# Shaping an antibody Fv against a DUF4258 protein

The surface this antibody covers is a face of strands bearing hydrophobic and arginine side chains, bordered by a basic loop and the ends of the chain. It belongs to a DUF4258 domain-containing protein from Micromonosporaceae.

Target sequence: MPELWPEGTEWDDGNFGHATAHGISADEIDQVIANGPVYRRNKRGRSADYLALGTTDGGRRVVVAVEWRPATRRVRPITAWEEGQ

Starting Fv: VH: QVQLQESGPGLVKPSETLSLTCTVSGYSITDGDYLGWIRQPPGKGLEWIGSIQVGVTPLYNPSLKTRVTISVDTSKNQFSLKLSSVTAADTAVYYCARSDDDDESDSEYYPGAFDIWGQGTMVTVSS VL: QSALTQPPSASGSPGQSVTISCTGTSSDFGGSTNVSWYQQHPGKAPKLMIYEVSKRPSGVPDRFSGSKSGNTASLTVSGLQAEDEADYYCSSGDLFFPYVFGGGTKLTVL

Modelled complex:
Amino acid sequence: MPELWPEGTEWDDGNFGHATAHGISADEIDQVIANGPVYRRNKRGRSADYLALGTTDGGRRVVVAVEWRPATRRVRPITAWEEGQ
Amino acid sequence: QVQLQESGPGLVKPSETLSLTCTVSGYSITDGDYLGWIRQPPGKGLEWIGSIQVGVTPLYNPSLKTRVTISVDTSKNQFSLKLSSVTAADTAVYYCARSDDDDESDSEYYPGAFDIWGQGTMVTVSS
Amino acid sequence: QSALTQPPSASGSPGQSVTISCTGTSSDFGGSTNVSWYQQHPGKAPKLMIYEVSKRPSGVPDRFSGSKSGNTASLTVSGLQAEDEADYYCSSGDLFFPYVFGGGTKLTVL
């Protein structure tokens, strides 16, 4: 498939609680996706399709595990965490 | 019998672009393969340059990021390195390598170690 | 930016054990449990000897073992043989910088 160019994030009742459970807010996750992160494929058979490696506006280095939503061209966050320095 | 082989010019002039190709044989490059470039200046240690997975943007060593481009050509079963604006400090043996992504371990998100390496190719930057 | 710290040299006699250390910061070993060790003979490509702290790839003898405590990983080579004389590099990292290498240790078999 072509290089991933998401138009934004997708939030619903099913992902908000899990995606924000590890100290990264939904606004910070939105920032990471908007700031042009590097994508890496996750292993096959997992709920998240990709890992988005990026930074918040405040400079935090964050990984967001996401599902790709081709119909809307958005990524749906599954979980997120701050990575080391 | 999976093999990786580096190819490209062994001599590059300062300020020009170093360009190398890694040819993969014994399997077809597929989505999820983690493919990397590592270099070693003469008598010195190993330095990771960058890595790529098919269909996603490469990840680069921050010290080289502004000068490096890594790409994959699945139709030729090859991946490549371009390093622009070279100086004598870029003289090194350049290795391509593969990390196997189907390890059955605790490392669900993290890439594995480089288990297959090319033989390396010496690139000298000299006027 | 980062490099893992290894002693520049180590030595032992045939049949003895030698341990090579690899020390980083907490961020060098932060979100990753992956510590790898590579052996390199002169003029040859590196060979993977240990991955995921203590696992051996197929074909690597069990006299090579790895461990980690805090920010220090260790490679132990027991029953030293002449062929073990080589340079050894550790590697670790996080998702943003996945392959930080140590400076290397020249192992001499006396």

No experiment stands behind these structures or binding outcomes; all are computed. Numbering is sequential along each chain. Antibody residues are marked heavy or light, and all others belong to the target. Each variant is compared with the parent sequence, meaning the best design so far.

## 1. Light L95Y

Is there any binding benefit from light L95Y? None; it is a large predicted liability. Light Leu95, in CDR-L3, rests against Leu51, Leu53, Val63, Trp81 and Glu83, and its backbone hydrogen-bonds to Glu83. With tyrosine, no reliable complex emerges. The larger ring may be awkward to seat in this parent sequence, but no contacts are available to confirm that.

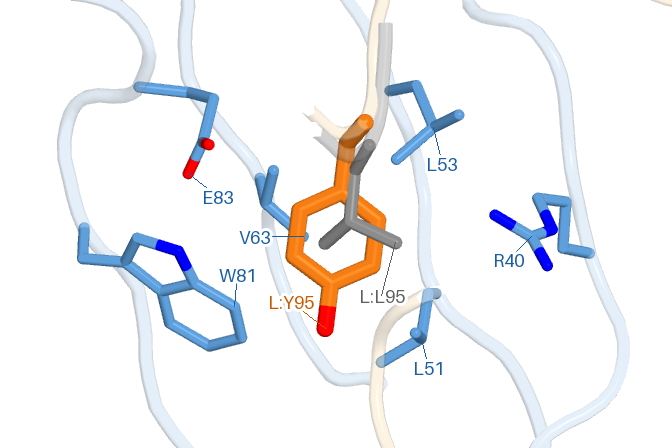
Light L95Y beside Leu51, Leu53, Val63 and Trp81, with the old side chain gray, the new one orange and target residues blue. Each close-up shows one of several predicted models, with close polar atoms joined by dashes; the description keeps to bonds found in a majority of the models.

## 2. Heavy G55R

Does heavy G55R push affinity up or down? In neither direction, the prediction suggests. Heavy Gly55, in CDR-H2, only grazes the target's N-terminus. Arginine reaches Met1 but brings its positive charge near Arg41, so gain and penalty may cancel. Light Ser27 also loses touch with Gln85. Glycine stays.

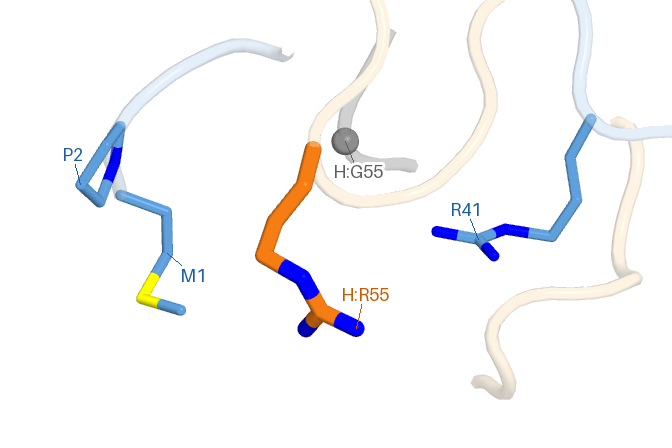
Heavy G55R with Met1, Pro2 and Arg41.

## 3. Heavy D101R/Y110K and light S27H

True or false: heavy D101R/Y110K with light S27H would cost the antibody some binding. True, and the predicted loss is large.

In CDR-H3, heavy Arg101 trades aspartate's contact with Lys43 for a hydrogen bond to the Arg41 backbone, while heavy Lys110 loses tyrosine's hold on Glu83. In CDR-L1, light His27 bonds to Arg61, where serine touched Gln85. The antibody shifts, giving up contacts with Asn42 and Leu51. Added positive charge near a basic loop is a plausible cause, though no single replacement can be blamed.

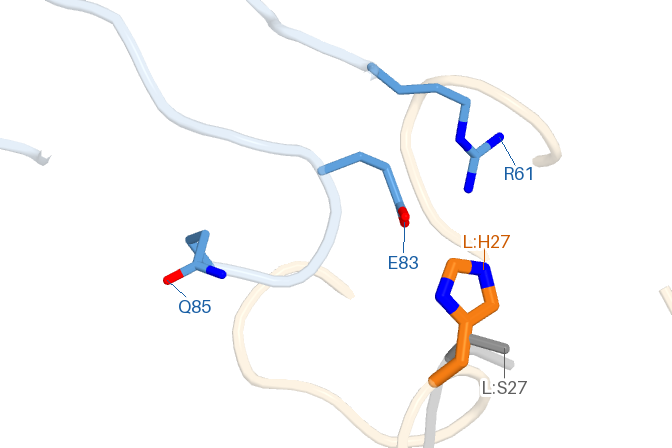
Light S27H with Arg61, Glu83 and Gln85.

## 4. Heavy V56I/S107P and light F96R

Does binding gain anything from heavy V56I/S107P with light F96R? No, predicted binding falls sharply, and the variant has no dependable placement on the target.

In the parent sequence, heavy Val56 in CDR-H2 touches Tyr39, and the backbone of heavy Ser107 in CDR-H3 bonds to Lys43. Light Phe96 in CDR-L3 lies across Leu53, Gly54, Arg61, Val62, Val63 and Glu83. Proline constrains a backbone, and arginine puts charge on a largely hydrophobic patch; either could contribute.

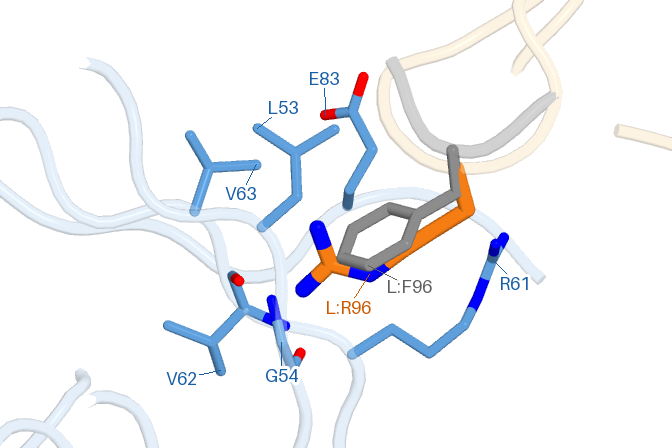
Light F96R near Leu53, Arg61 and Val63, with the variant laid onto the earlier design's pose.

## 5. Heavy D31Q and light F96S

Which way does affinity move with heavy D31Q and light F96S? Far down, by prediction, again without a trustworthy complex. Glutamine removes the charge behind the salt bridge from heavy Asp31, in CDR-H1, to Arg41. Serine is too small and polar to cover what light Phe96 covers. Both losses could matter.

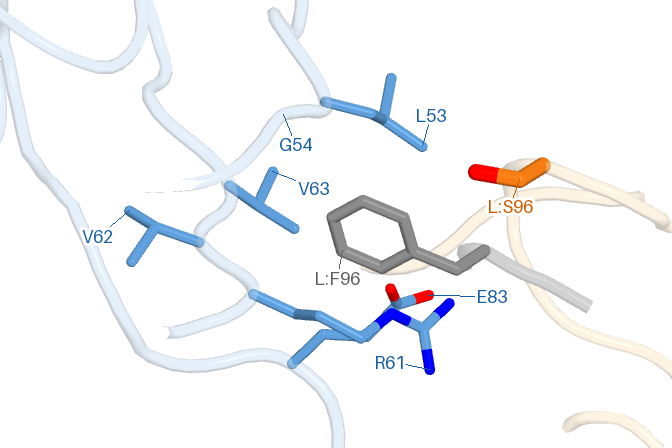
Light F96S with Leu53, Gly54, Arg61 and Val63.

## 6. Heavy V56L/T57D

Is it true that heavy V56L/T57D weakens binding? False; the variant gains predicted binding and becomes the parent sequence.

Both positions lie in CDR-H2. Valine touches only Tyr39, whereas the longer heavy Leu56 also reaches Arg40 and Arg41. Threonine merely brushes Val38 and Tyr39, whereas heavy Asp57 makes a backbone hydrogen bond to Arg40. Closer packing and an acidic residue plausibly suit this arginine-bearing strand, but the credit belongs to the pair.

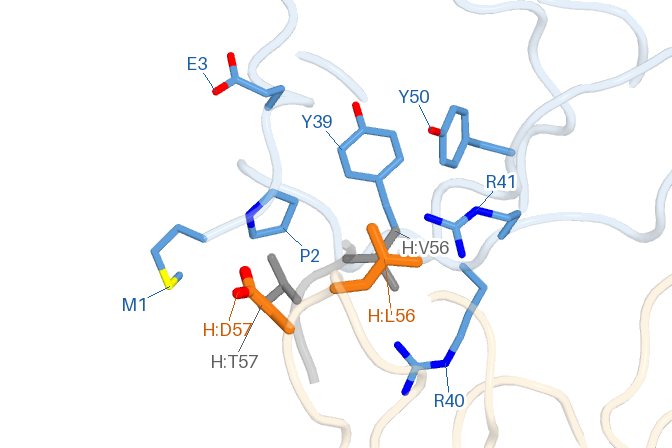
Heavy V56L/T57D with Tyr39, Arg40 and Arg41.

## 7. Heavy G112D

Any benefit from heavy G112D? No benefit and no harm are predicted. Heavy Gly112, in CDR-H3, has no lasting target contact, and aspartate adds a salt bridge to Lys43. Charged groups must shed water to pair, which may offset the attraction. The parent sequence is unchanged.

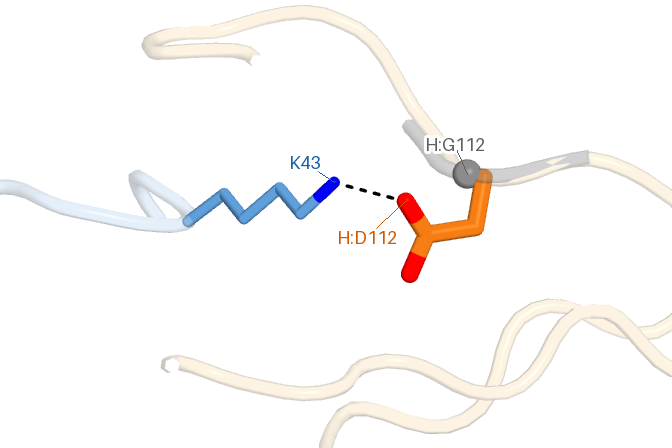
Heavy G112D with Lys43.

## 8. Light D28E/F96L

Would you expect light D28E/F96L to raise or lower affinity? It lowers predicted affinity greatly. Light Asp28, in CDR-L1, skims Gly84 and Gln85, and glutamate makes no stable contact. Light Leu96 retains only Leu53 from phenylalanine's broad footprint, and the bond from heavy Asp57 to Arg40 disappears. Hydrophobicity alone may be insufficient at light 96, although this variant does not isolate that position.

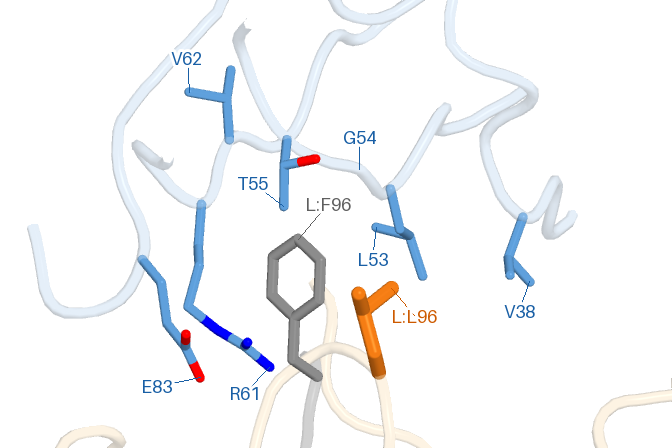
Light F96L with Leu53, Gly54, Arg61 and Val62.

## 9. Heavy G32V/G112D and light L95Y

True or false: heavy G32V/G112D with light L95Y would sacrifice binding. False; predicted binding improves, and all three replacements enter the parent sequence.

Heavy Val32, in CDR-H1, has no persistent contact, where glycine grazed Arg41. Heavy Asp112 again pairs with Lys43. Light Tyr95 keeps leucine's contacts and adds Trp81, which leucine misses in the preceding parent, so the ring can fit here.

In CDR-H2, heavy Val54 gains a backbone hydrogen bond to Arg41, heavy Gly55 bonds backbone to backbone with Glu3, and heavy Leu56 touches Glu3. CDR-H3 meanwhile loses some contacts, including the bond from heavy Ser107 to Lys43. Valine might influence the neighboring loop indirectly, but its share is unknown.

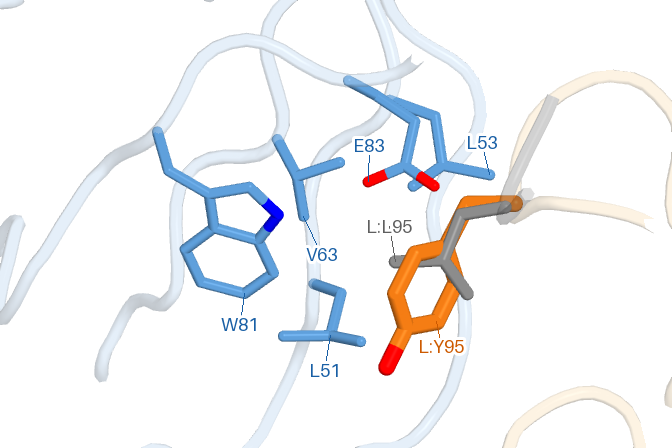
Light L95Y with Leu51, Leu53, Val63, Trp81 and Glu83.

## 10. Heavy D103E

Does heavy D103E offer an advantage? It neither helps nor harms predicted binding. At this CDR-H3 position, both acids lie against Arg44 and form a salt bridge with it. The flexible arginine can probably accommodate either length. Aspartate stays.

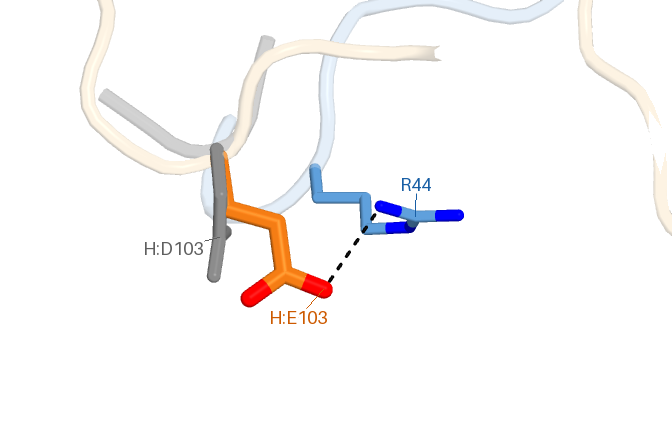
Heavy D103E with Arg44.

## 11. Heavy S105D

Is affinity higher or lower with heavy S105D? Neither, it seems from the prediction. Serine and aspartate alike lack a settled target contact at this CDR-H3 position, so the added charge apparently finds no partner. Serine stays.

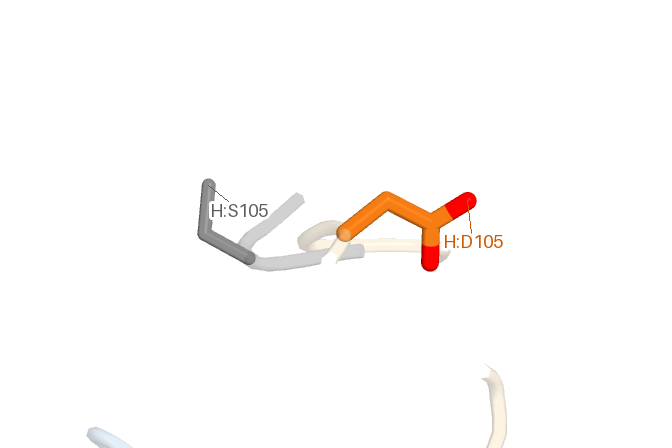
Heavy S105D, with the old binder laid onto the new pose and no target residue close enough to draw.

## 12. Heavy Q53W/G55S

Is it true that heavy Q53W/G55S costs binding? True; much predicted binding is lost.

In CDR-H2, heavy Trp53 still lies against Arg40 and Arg41 but lacks glutamine's hydrogen bond to the Arg41 backbone. Heavy Ser55 loses glycine's backbone bond with Glu3. Heavy Val54 also lets go of Arg41, and heavy Leu56 exchanges Glu3 for Leu4. A salt bridge gained between heavy Asp31 and Arg41 does not rescue the variant, suggesting that the loop's backbone fit matters more.

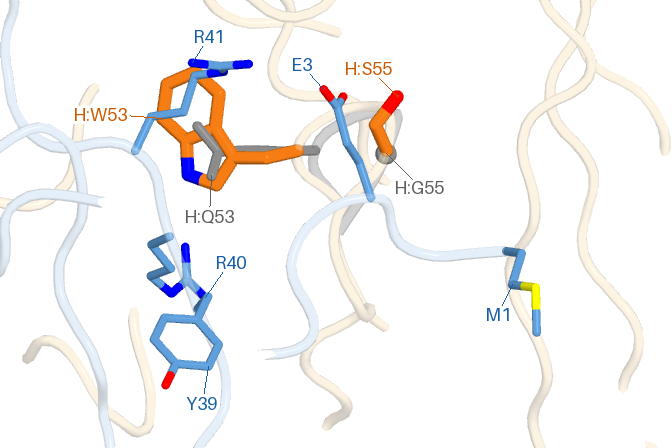
Heavy Q53W/G55S with Glu3, Arg40 and Arg41.

## 13. Light Y95L

Is there a benefit from light Y95L? Yes, a predicted benefit, and the variant becomes the parent sequence.

Light Leu95 covers Leu51, Leu53, Val63 and Trp81 and keeps the backbone bond to Glu83, though it no longer packs against that residue. The gains appear in CDR-H3: heavy Asp101 bonds to the Arg44 backbone, heavy Ser105 to Lys43, and heavy Ser107 recovers its backbone bond to Lys43. The smaller side chain may let that loop settle better. Leucine is thus preferred to tyrosine in both backgrounds where they are directly compared.

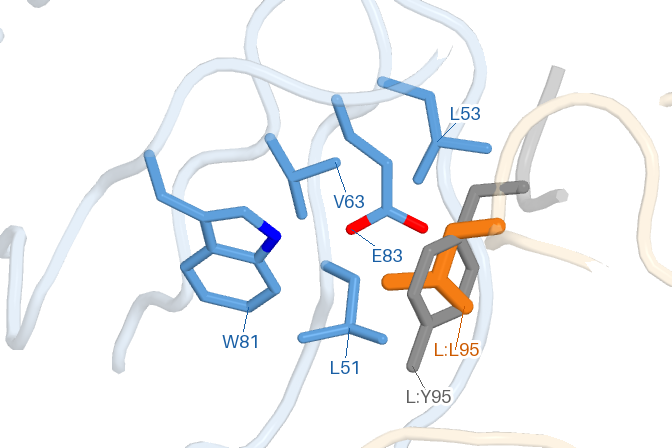
Light Y95L with Leu51, Leu53, Val63 and Trp81.

## 14. Heavy Q53Y

Does heavy Q53Y move affinity up or down? Down, by a large predicted margin. Tyrosine touches Arg41 but loses glutamine's bond to its backbone. Heavy Val54, Leu56 and Asp57 also lose links to Arg41, Glu3 and Arg40, respectively, while heavy Pro111 gains contact with Arg40. This lone replacement suggests that a slender amide positions CDR-H2 in a way a bulky ring cannot.

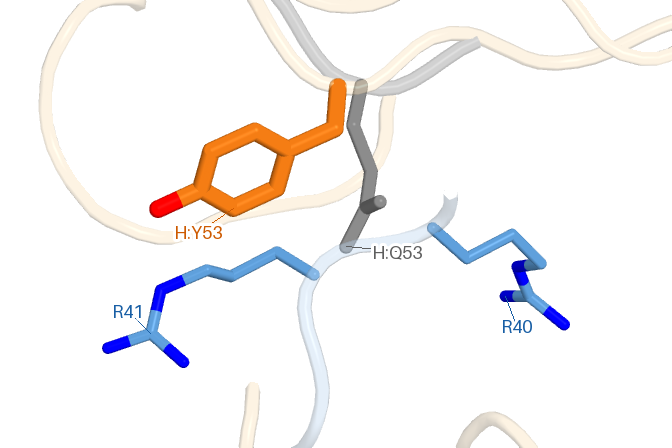
Heavy Q53Y with Arg40 and Arg41.

## 15. Heavy V32G/Q53Y

True or false: heavy V32G/Q53Y would give up binding. True, with a steep predicted drop. Neither valine nor glycine holds the target from heavy 32, and heavy Tyr53 brings the same CDR-H2 losses as before. New contacts from heavy Leu56 to Leu4 and heavy Leu59 to Val38 do not compensate. Since tyrosine alone is so costly, this says little about heavy Val32.

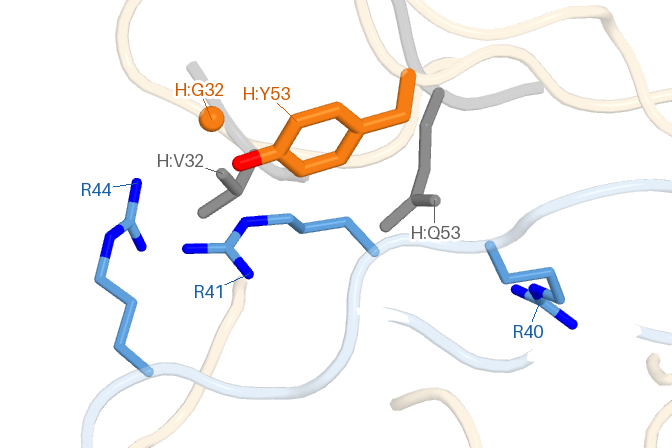
Heavy V32G/Q53Y with Arg40, Arg41 and Arg44.

## 16. Heavy S105W

Any binding gain from heavy S105W? None; it is a predicted liability. In this parent sequence, heavy Ser105 hydrogen-bonds to Lys43 and, through backbone, to Arg46. Tryptophan keeps neither link, and bonds from heavy Asp101 and Ser107 to the basic loop also vanish. Aspartate was tolerated before serine made these contacts, so the trouble may be bulk, the changed setting, or both.

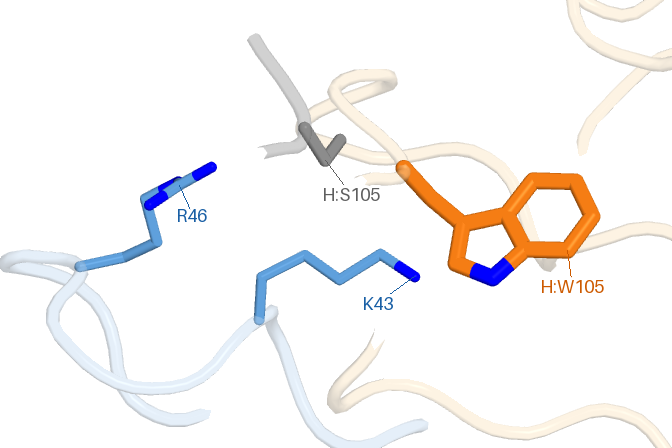
Heavy S105W with Lys43 and Arg46.

## 17. Heavy Y110R

What is your guess for heavy Y110R, stronger or weaker? Weaker, in the prediction. Heavy Tyr110 packs against and hydrogen-bonds to Glu83, while its backbone bonds to Lys43. Arginine forms no salt bridge with Glu83 and only brushes Lys43. Heavy Ser107, heavy Tyr109 and light Leu95 lose contacts with Lys43, Ala65 and Trp81, respectively. Like lysine earlier, arginine seems unable to reproduce the ring's fit.

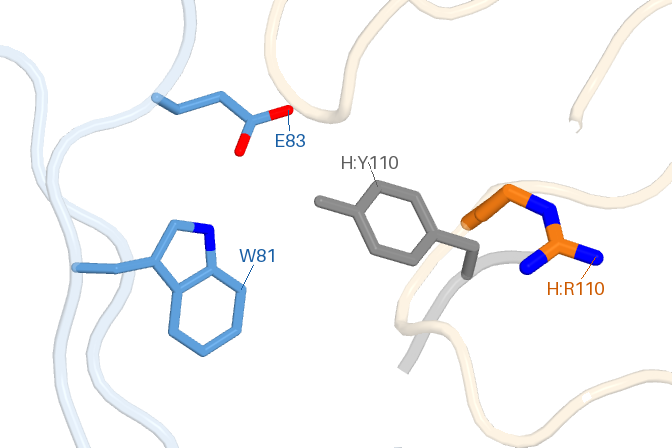
Heavy Y110R with Trp81 and Glu83.

## The resulting design and what the target favors

The best design is variant 13, carrying heavy G32V/V56L/T57D/G112D and the original light chain. Its predicted binding is far better than that of the starting Fv, and its interface is modelled with confidence.

Final Fv: VH: QVQLQESGPGLVKPSETLSLTCTVSGYSITDVDYLGWIRQPPGKGLEWIGSIQVGLDPLYNPSLKTRVTISVDTSKNQFSLKLSSVTAADTAVYYCARSDDDDESDSEYYPDAFDIWGQGTMVTVSS VL: QSALTQPPSASGSPGQSVTISCTGTSSDFGGSTNVSWYQQHPGKAPKLMIYEVSKRPSGVPDRFSGSKSGNTASLTVSGLQAEDEADYYCSSGDLFFPYVFGGGTKLTVL

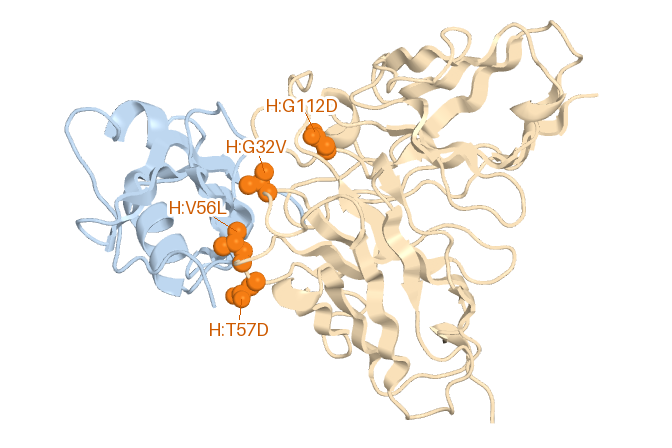
The whole final complex, with the target pale blue, the binder pale orange and side chains that differ from the start as orange spheres.

On the hydrophobic face around Leu51, Leu53, Val63 and Trp81, the predictions favor leucine at light 95 and a broad phenylalanine ring at light 96, with heavy Tyr109 alongside. Every variant replacing light Phe96 fares badly, although each carries other replacements.

Along Tyr39 to Arg41 and at Glu3, they favor a close-fitting CDR-H2: the amide of heavy Gln53, backbone bonds from heavy Val54 and Gly55, and the heavy Leu56/Asp57 pair.

At the basic loop bearing Lys43, Arg44 and Arg46, they favor acidic and small polar CDR-H3 residues, including heavy Asp101, Ser105, Ser107, Glu108 and Asp112, with heavy Tyr110 linking that loop to Glu83.

They disfavor aromatic bulk at heavy 53, heavy 105 and light 95, and positive charge at heavy 110. An extra salt bridge alone need not improve predicted binding; the gains here come together with added hydrogen bonds involving the backbone.